# Interface substitutions in a minibinder against a pyridoxamine 5'-phosphate oxidase family protein

The target is a pyridoxamine 5'-phosphate oxidase family protein from Haloarculaceae.

Target sequence: MRELSDEAVVEILTENGIGVLALSSPTGNPYPIPVAFGYDPASDSLAFHLSESDGSRKHRALRADANVGFTVYEETEPRSVWRSVIVTGTLVETTYSDVEPALASLASNTQFAPNPVSWDDTSTTTPYELRIDDWSGREFRVG

Starting binder: SEAEEVEMGHFNIIQLKFAIEDLKRMLASGTQGDPKVLRLQIREHEERIRLIREDLERRRRAQ

In silico complex, binder last:
């Protein structure tokens, strides 16, 4: 296992579209949710559509503590090489005008990632941006 | 409102880009739909994006 360069972290964030957002619950227990995300390296913008199907739970968690973790991984070589990114920072509600480049980049990377709007039965989604405090990447090779 | 129209414009651009990528995947598969129709639909969506961006630019300049 080895640490990845910042350039490799950017590559992973740019080329993927599904990850896991780790929220704190009001009781302090972790609350991980799978999310679609987009990243725009030009603006350093990491953005999300968050569904409203579980919105009261997500909103309660974010009102209690906006500090979040986020992770994405990929199988770079099947059965032999995995790469992952961990991001920490603050998740804030934003506007589509602010994060359109990040969310639009998801469309070009998502052969198998569904459009985030179709993930639940709500008629609305709210865009969020993760204000990045720190990130790290790792590579794991078997054999 | 003006703010709501701007937000809807950016939202619509995102949705059109997803629709275009879905059409491109169908075209690449060779088994889903008529390639001429798919290419036409892609061009139509690209034109809609262009028109939305022109409208958003006009609104920004008017402020």
């Amino acid at each position: 296992m080895r640490e990845l360069s910042d350039e490799a972290v950017v590559e992973i964030l740019t080329e993927n579209g599904i990850g896991v957002l780790a929220l704190s619950s009001p009781t302090g227990n972790p609350y991980p949710i799978p999310v679609a995300f987009g990243y725009d390296p030009a603006s350093d913008s990491l953005a999300f559509h968050l569904s409203e199907s579980d919105g009261s739970r997500k909103h309660r968690a974010l009102r209690a503590d906006a500090n979040v973790g986020f992770t994405v991984y990929e199988e770079t070589e099947p059965r032999s090489v995995w790469r992952s990114v961990i991001v920490t920072g603050t998740l804030v509600e934003t506007t589509y005008s602010d994060v359109e480049p990040a969310l639009a980049s998801l469309a070009s990377n998502t052969q198998f990632a569904p459009n985030p709007v179709s993930w639940d039965d709500t008629s609305t989604t709210t865009p969020y941006e993760l204000r990045i405090d720190d990130w790290s990447g790792r590579e794991f090779r078997v054999g | 409102s003006e703010a709501e129209e701007v937000e809807m414009g950016h939202f619509n651009i995102i949705q059109l880009k997803f629709a275009i990528e879905d059409l491109k995947r169908m075209l690449a598969s060779g088994t889903q739909g008529d390639p001429k129709v798919l290419r036409l639909q892609i061009r139509e969506h690209e034109e809609r994006i262009r028109l939305i961006r022109e409208d958003l630019e006009r609104r920004r300049r008017a402020q």

All structures and binding outcomes described here are predicted by computation, and none has been measured.

## Candidate 1

With binder substitutions His10 to Tyr and Gln15 to Ser, predicted binding goes down. On the binder's first helix, Tyr10 still lies against target Tyr96 and Ser97 but loses histidine's hydrogen bond to Glu100. The shorter Ser15 gives up a hydrogen bond to target Asn115. New contacts elsewhere, with target Trp119 and Glu100, apparently do not compensate, and the starting design remains the incumbent.

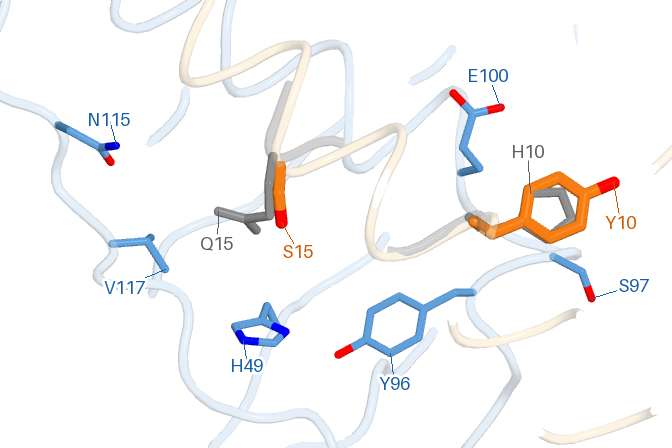
His10 to Tyr and Gln15 to Ser near target Tyr96, Glu100 and Asn115, with old side chains gray, new ones orange and target residues blue. Dashes in these pictures mark polar contacts in a single prediction; the text follows the consensus of the predictions, so the two can differ.

## Candidate 2

For His10 to Arg with Phe18 to Ile, the computed binding outlook is strongly negative. No reliable pose emerges. The incumbent's Phe18 rests against target Leu106, Ala107, Asn115 and Pro116, a largely nonpolar patch that isoleucine may cover poorly.

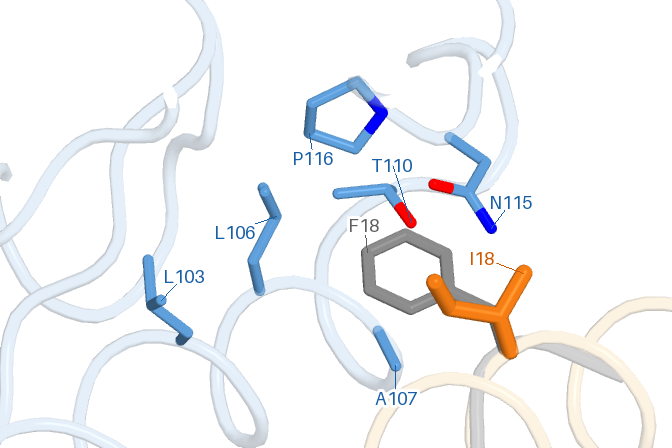
Phe18 to Ile, overlaid on the earlier pose beside target Leu106, Ala107 and Pro116.

## Candidate 3

In the variant with His10 to Pro and Ile14 to Tyr, modelled recognition of the target is far poorer. Its placement is uncertain. Proline may distort the helix, while tyrosine may crowd the space Ile14 fills against target Tyr96, Glu100 and Leu103.

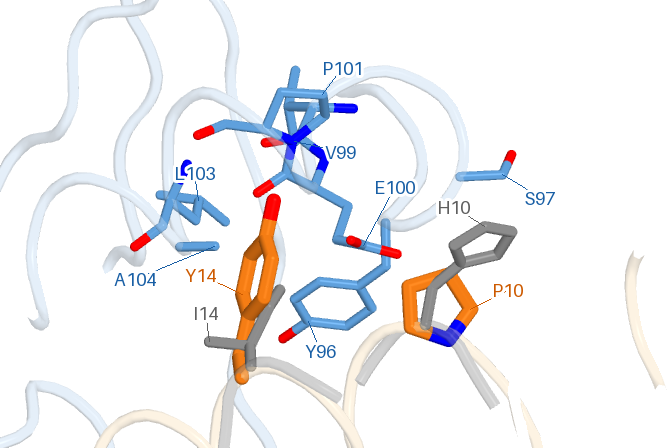
His10 to Pro and Ile14 to Tyr, superimposed near target Tyr96, Glu100 and Leu103.

## Candidate 4

Should His10 change to Asp and Arg25 to Lys, recognition is expected to deteriorate sharply. The complex cannot be modelled reliably. Aspartate could repel target Glu100, although the change to Arg25, which touches target Gln111, may also contribute.

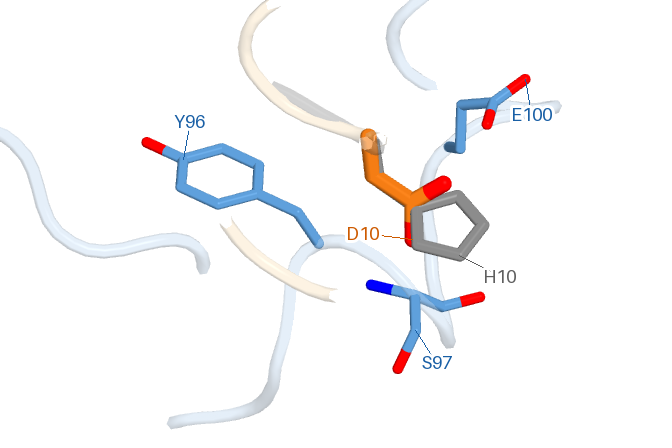
His10 to Asp, overlaid near target Tyr96, Ser97 and Glu100.

## Candidate 5

Relative to the incumbent, Ile14 to Ser with Arg25 to His greatly weakens the predicted association. No dependable structure is available, but small, polar serine plausibly sacrifices hydrophobic packing against target Tyr96 and Leu103. The histidine's effect cannot be separated.

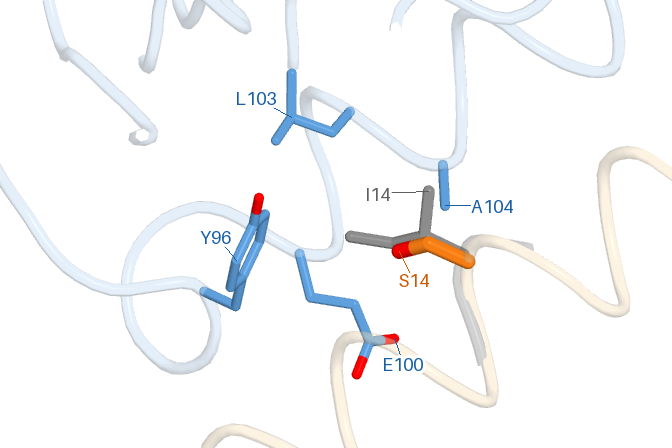
Ile14 to Ser, superimposed beside target Tyr96, Glu100 and Leu103.

## Candidate 6

Carrying Phe18 to Gln and Arg25 to Leu, the design is predicted to bind much more weakly than the incumbent. It finds no convincing pose. Polar glutamine may suit target Leu106 and Ala107 poorly, and leucine lacks arginine's reach toward target Gln111.

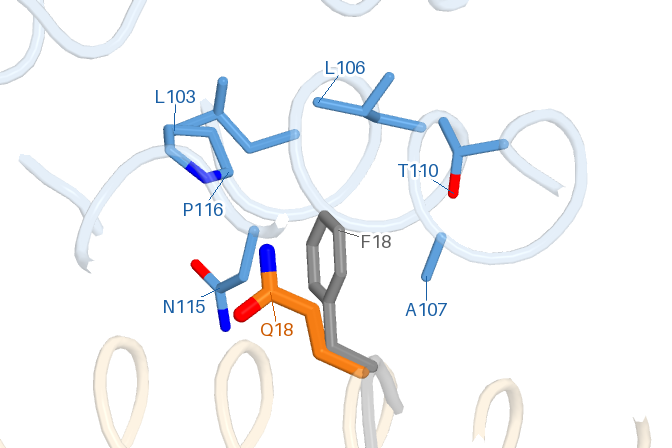
Phe18 to Gln, overlaid near target Leu106, Ala107 and Pro116.

## Candidate 7

With Glu7 to Arg and Phe18 to Tyr, computed binding drops steeply. The new contacts are uncertain. The incumbent's Glu7 hydrogen-bonds to the target backbone at Tyr96 and Ser97 and to the Ser97 side chain, an arrangement that arginine, a donor, probably cannot reproduce. Tyrosine's added hydroxyl may also be costly.

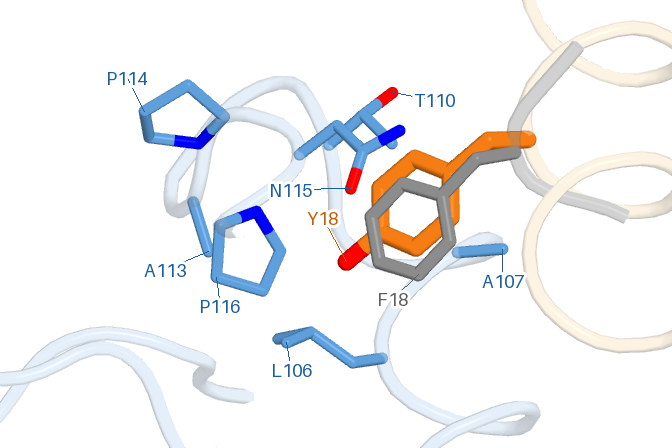
Phe18 to Tyr near target Leu106, Ala107 and Asn115.

## Candidate 8

For Glu7 to Leu with Ile13 to Tyr, the predicted outlook is very unfavorable. The binding geometry is unresolved. Leucine's side chain cannot form Glu7's hydrogen bonds, and tyrosine adds bulk where Ile13 meets target Glu100, so either could be responsible.

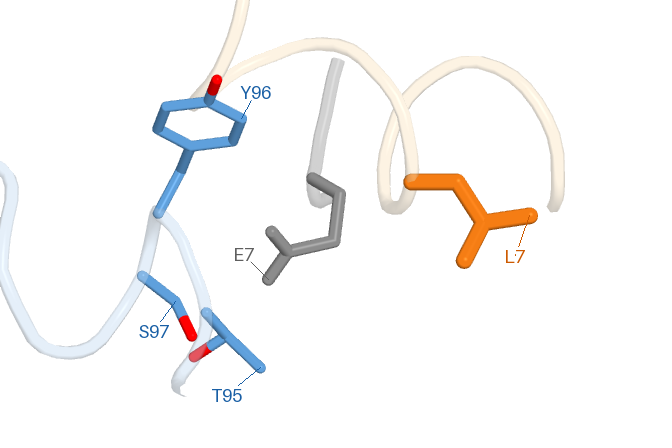
Glu7 to Leu, superimposed beside target Thr95, Tyr96 and Ser97.

## Candidate 9

In the variant with Glu7 to Asp and His45 to Asn, predicted recognition is far poorer. No trustworthy pose results, and the old contacts do not explain why: aspartate keeps the carboxylate, and His45, on the binder's second helix, has no persistent target contact.

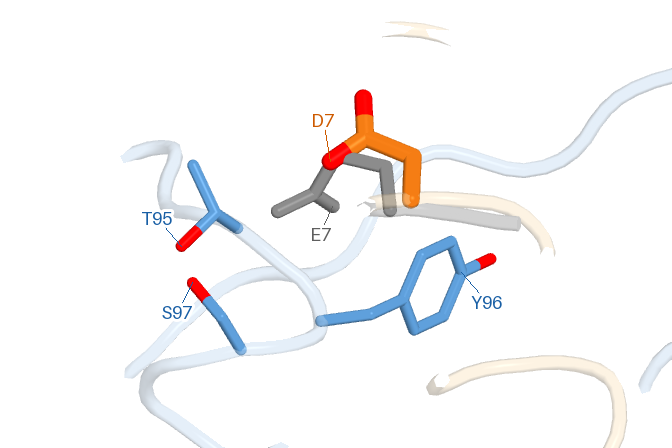
Glu7 to Asp, overlaid near target Thr95, Tyr96 and Ser97.

## Candidate 10

Should Glu7 change to Met and Ile13 to Tyr, recognition is expected to deteriorate severely. Placement is again uncertain. Methionine removes the hydrogen-bonding carboxylate, as leucine does in candidate 8, but both designs also carry Tyr13, so the cause remains ambiguous.

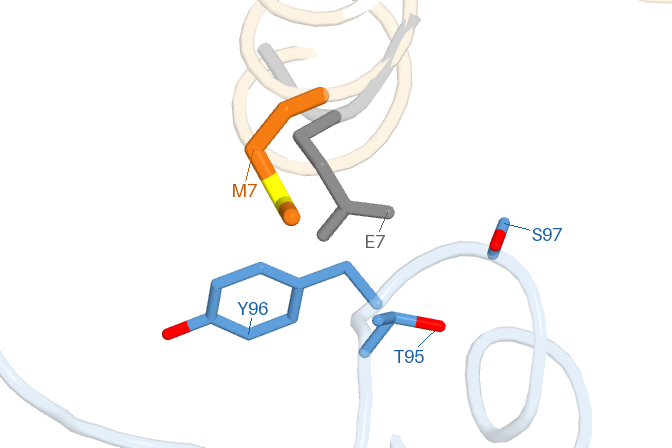
Glu7 to Met, superimposed beside target Thr95, Tyr96 and Ser97.

## Candidate 11

Relative to the incumbent, Glu7 to Asp with Glu21 to Ala strengthens the modelled association. Asp7 preserves the hydrogen bonds to target Tyr96 and Ser97, while Ala21 keeps target Ala107 but leaves Ser108. Binder Phe11, Ile14 and Gln15 gain contacts with target Trp119, and binder Phe18 loses target Pro116.

Removing a charge beside nonpolar target Ala107 may help. Candidate 9's loss now appears to involve Asn45 or its pairing with Asp7. Asp7 and Ala21 are carried forward.

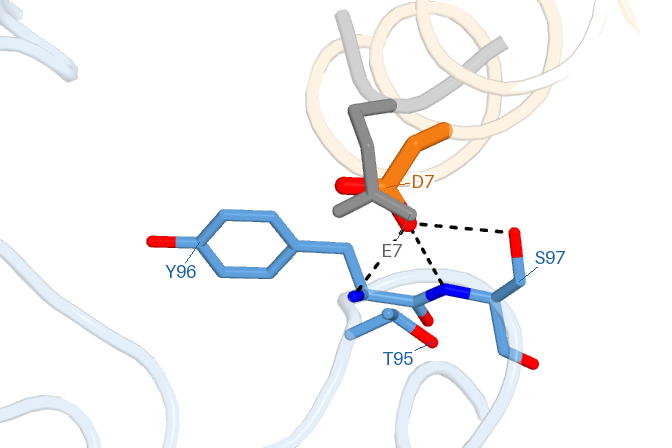
Glu7 to Asp beside target Thr95, Tyr96 and Ser97.

## Candidate 12

Carrying His10 to Tyr and Ala21 to Gln, the design is predicted to be a weaker binder than the incumbent. Gln21 reaches target Ser108, and binder Lys17 gains a salt bridge to target Glu100. As in candidate 1, however, Tyr10 forfeits the hydrogen bond to that glutamate, suggesting that this bond matters.

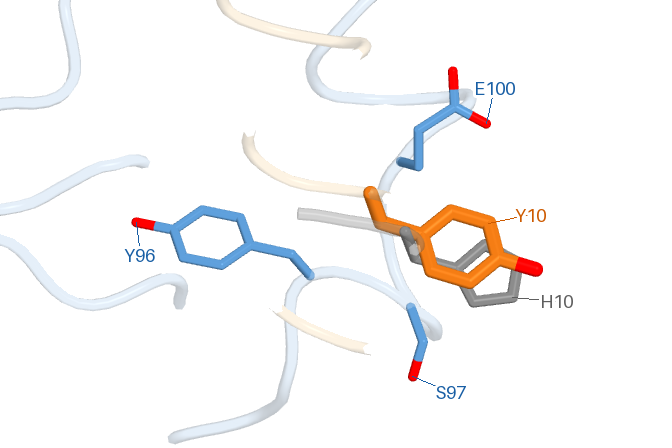
His10 to Tyr near target Tyr96, Ser97 and Glu100.

## Candidate 13

With Phe11 to Lys and Ile14 to Val, predicted binding goes up. Lys11 retains target Tyr96 but not Trp119 or Thr122. Val14 also loses target Trp119 while keeping Tyr96, Glu100 and Leu103, so a smaller hydrophobic group seems sufficient. Binder Lys24 gains target Gln111, but other contacts disappear, and the gain has no clear structural explanation. This candidate becomes the incumbent.

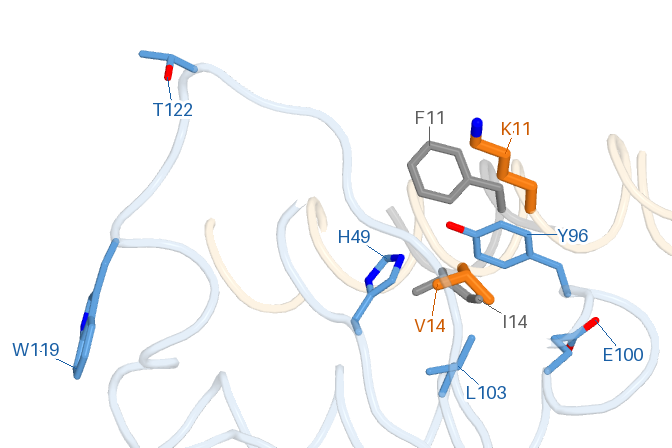
Phe11 to Lys and Ile14 to Val near target Tyr96, Leu103 and Trp119.

## Candidate 14

For Asp7 to Phe with Arg25 to Val, the computed outlook is strongly negative. Although the pose is unreliable, lost hydrogen bonds are a likely cause. Neither nonpolar side chain can replace those from Asp7 to target Tyr96 and Ser97, or from Arg25 to the target Thr110 backbone.

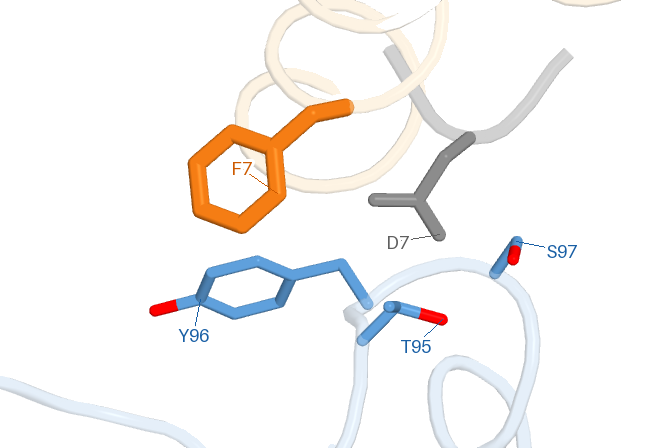
Asp7 to Phe beside target Thr95, Tyr96 and Ser97.

## Candidate 15

In the variant with Lys17 to Phe and Asp22 to Ser, modelled recognition is better. Phe17 takes over lysine's contact with target Ala104, whose methyl group may prefer a nonpolar partner, and binder Ala28 gains target Phe112. Position 22 has no lasting target contact before or after, though removing its charge could contribute. Both substitutions are retained.

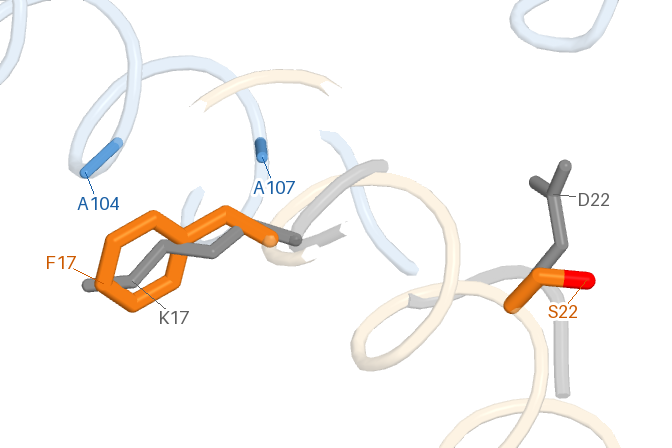
Lys17 to Phe and Asp22 to Ser, with target Ala104 and Ala107.

## Candidate 16

Should Asp7 change to Trp and Arg25 to Ile, recognition is expected to deteriorate greatly. No credible complex emerges. The incumbent's Arg25 now hydrogen-bonds to the target Gln111 backbone and rests against Phe112. As in candidate 14, the binder probably loses polar anchors at both ends of the interface.

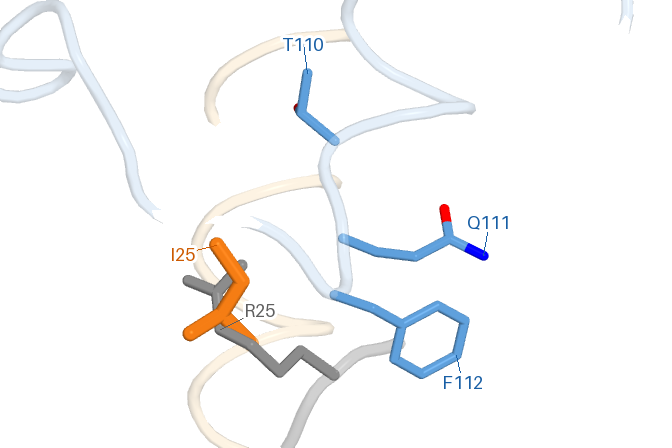
Arg25 to Ile near target Thr110, Gln111 and Phe112.

## Candidate 17

Relative to the incumbent, Ala21 to Ser with Lys24 to Phe greatly weakens the predicted association. Both original residues touch target Gln111, and their replacements cannot be placed reliably. A rigid ring may fit there less well than flexible lysine, and serine may make the helix less stable.

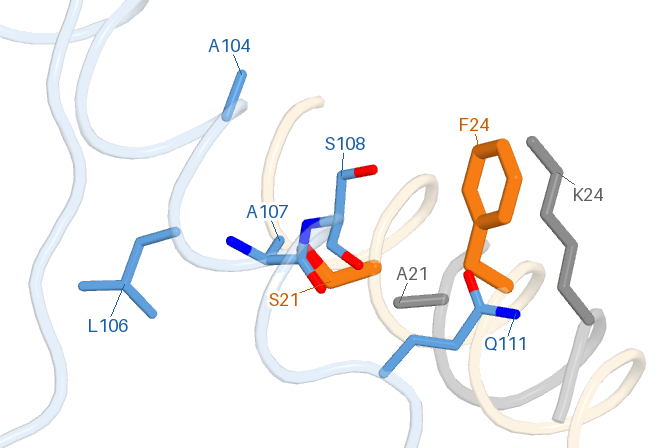
Ala21 to Ser and Lys24 to Phe, overlaid near target Ala107, Ser108 and Gln111.

## Final design and target preferences

Candidate 15 is the best design, with predicted binding far better than at the start. It carries Asp7, Lys11, Val14, Phe17, Ala21 and Ser22.

Final binder: SEAEEVDMGHKNIVQLFFAIASLKRMLASGTQGDPKVLRLQIREHEERIRLIREDLERRRRAQ

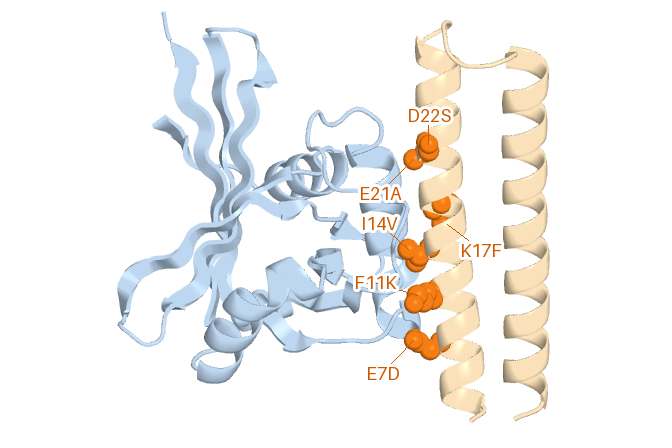
The final complex, with the target pale blue, the binder pale orange and substituted side chains as orange spheres.

Because every substitution is paired with another, preferences at single positions are inferences. The predictions favor a binder helix with a nonpolar middle between polar anchors. At one end, they favor a carboxylate at position 7 for target Tyr96 and Ser97, and histidine at 10 for target Glu100. That glutamate also touches binder Ile13 and forms a salt bridge with Arg53 of the binder's second helix.

In the middle, they favor a compact hydrophobic residue at 14 against target Tyr96 and Leu103, and phenylalanines at 17 and 18 over target Ala104, Leu106, Ala107 and Trp119. Binder position 11 need not be aromatic, and Gln15 supplies a hydrogen bond to target Thr122. At the far end, binder Ala21, Lys24, Arg25 and Ala28 meet target Gln111 and Phe112.

The predictions disfavor designs that lose the acid at 7, replace His10, Phe18 or Arg25, or put serine or tyrosine at 14. Aromatic residues at 13 and 24 also warrant caution.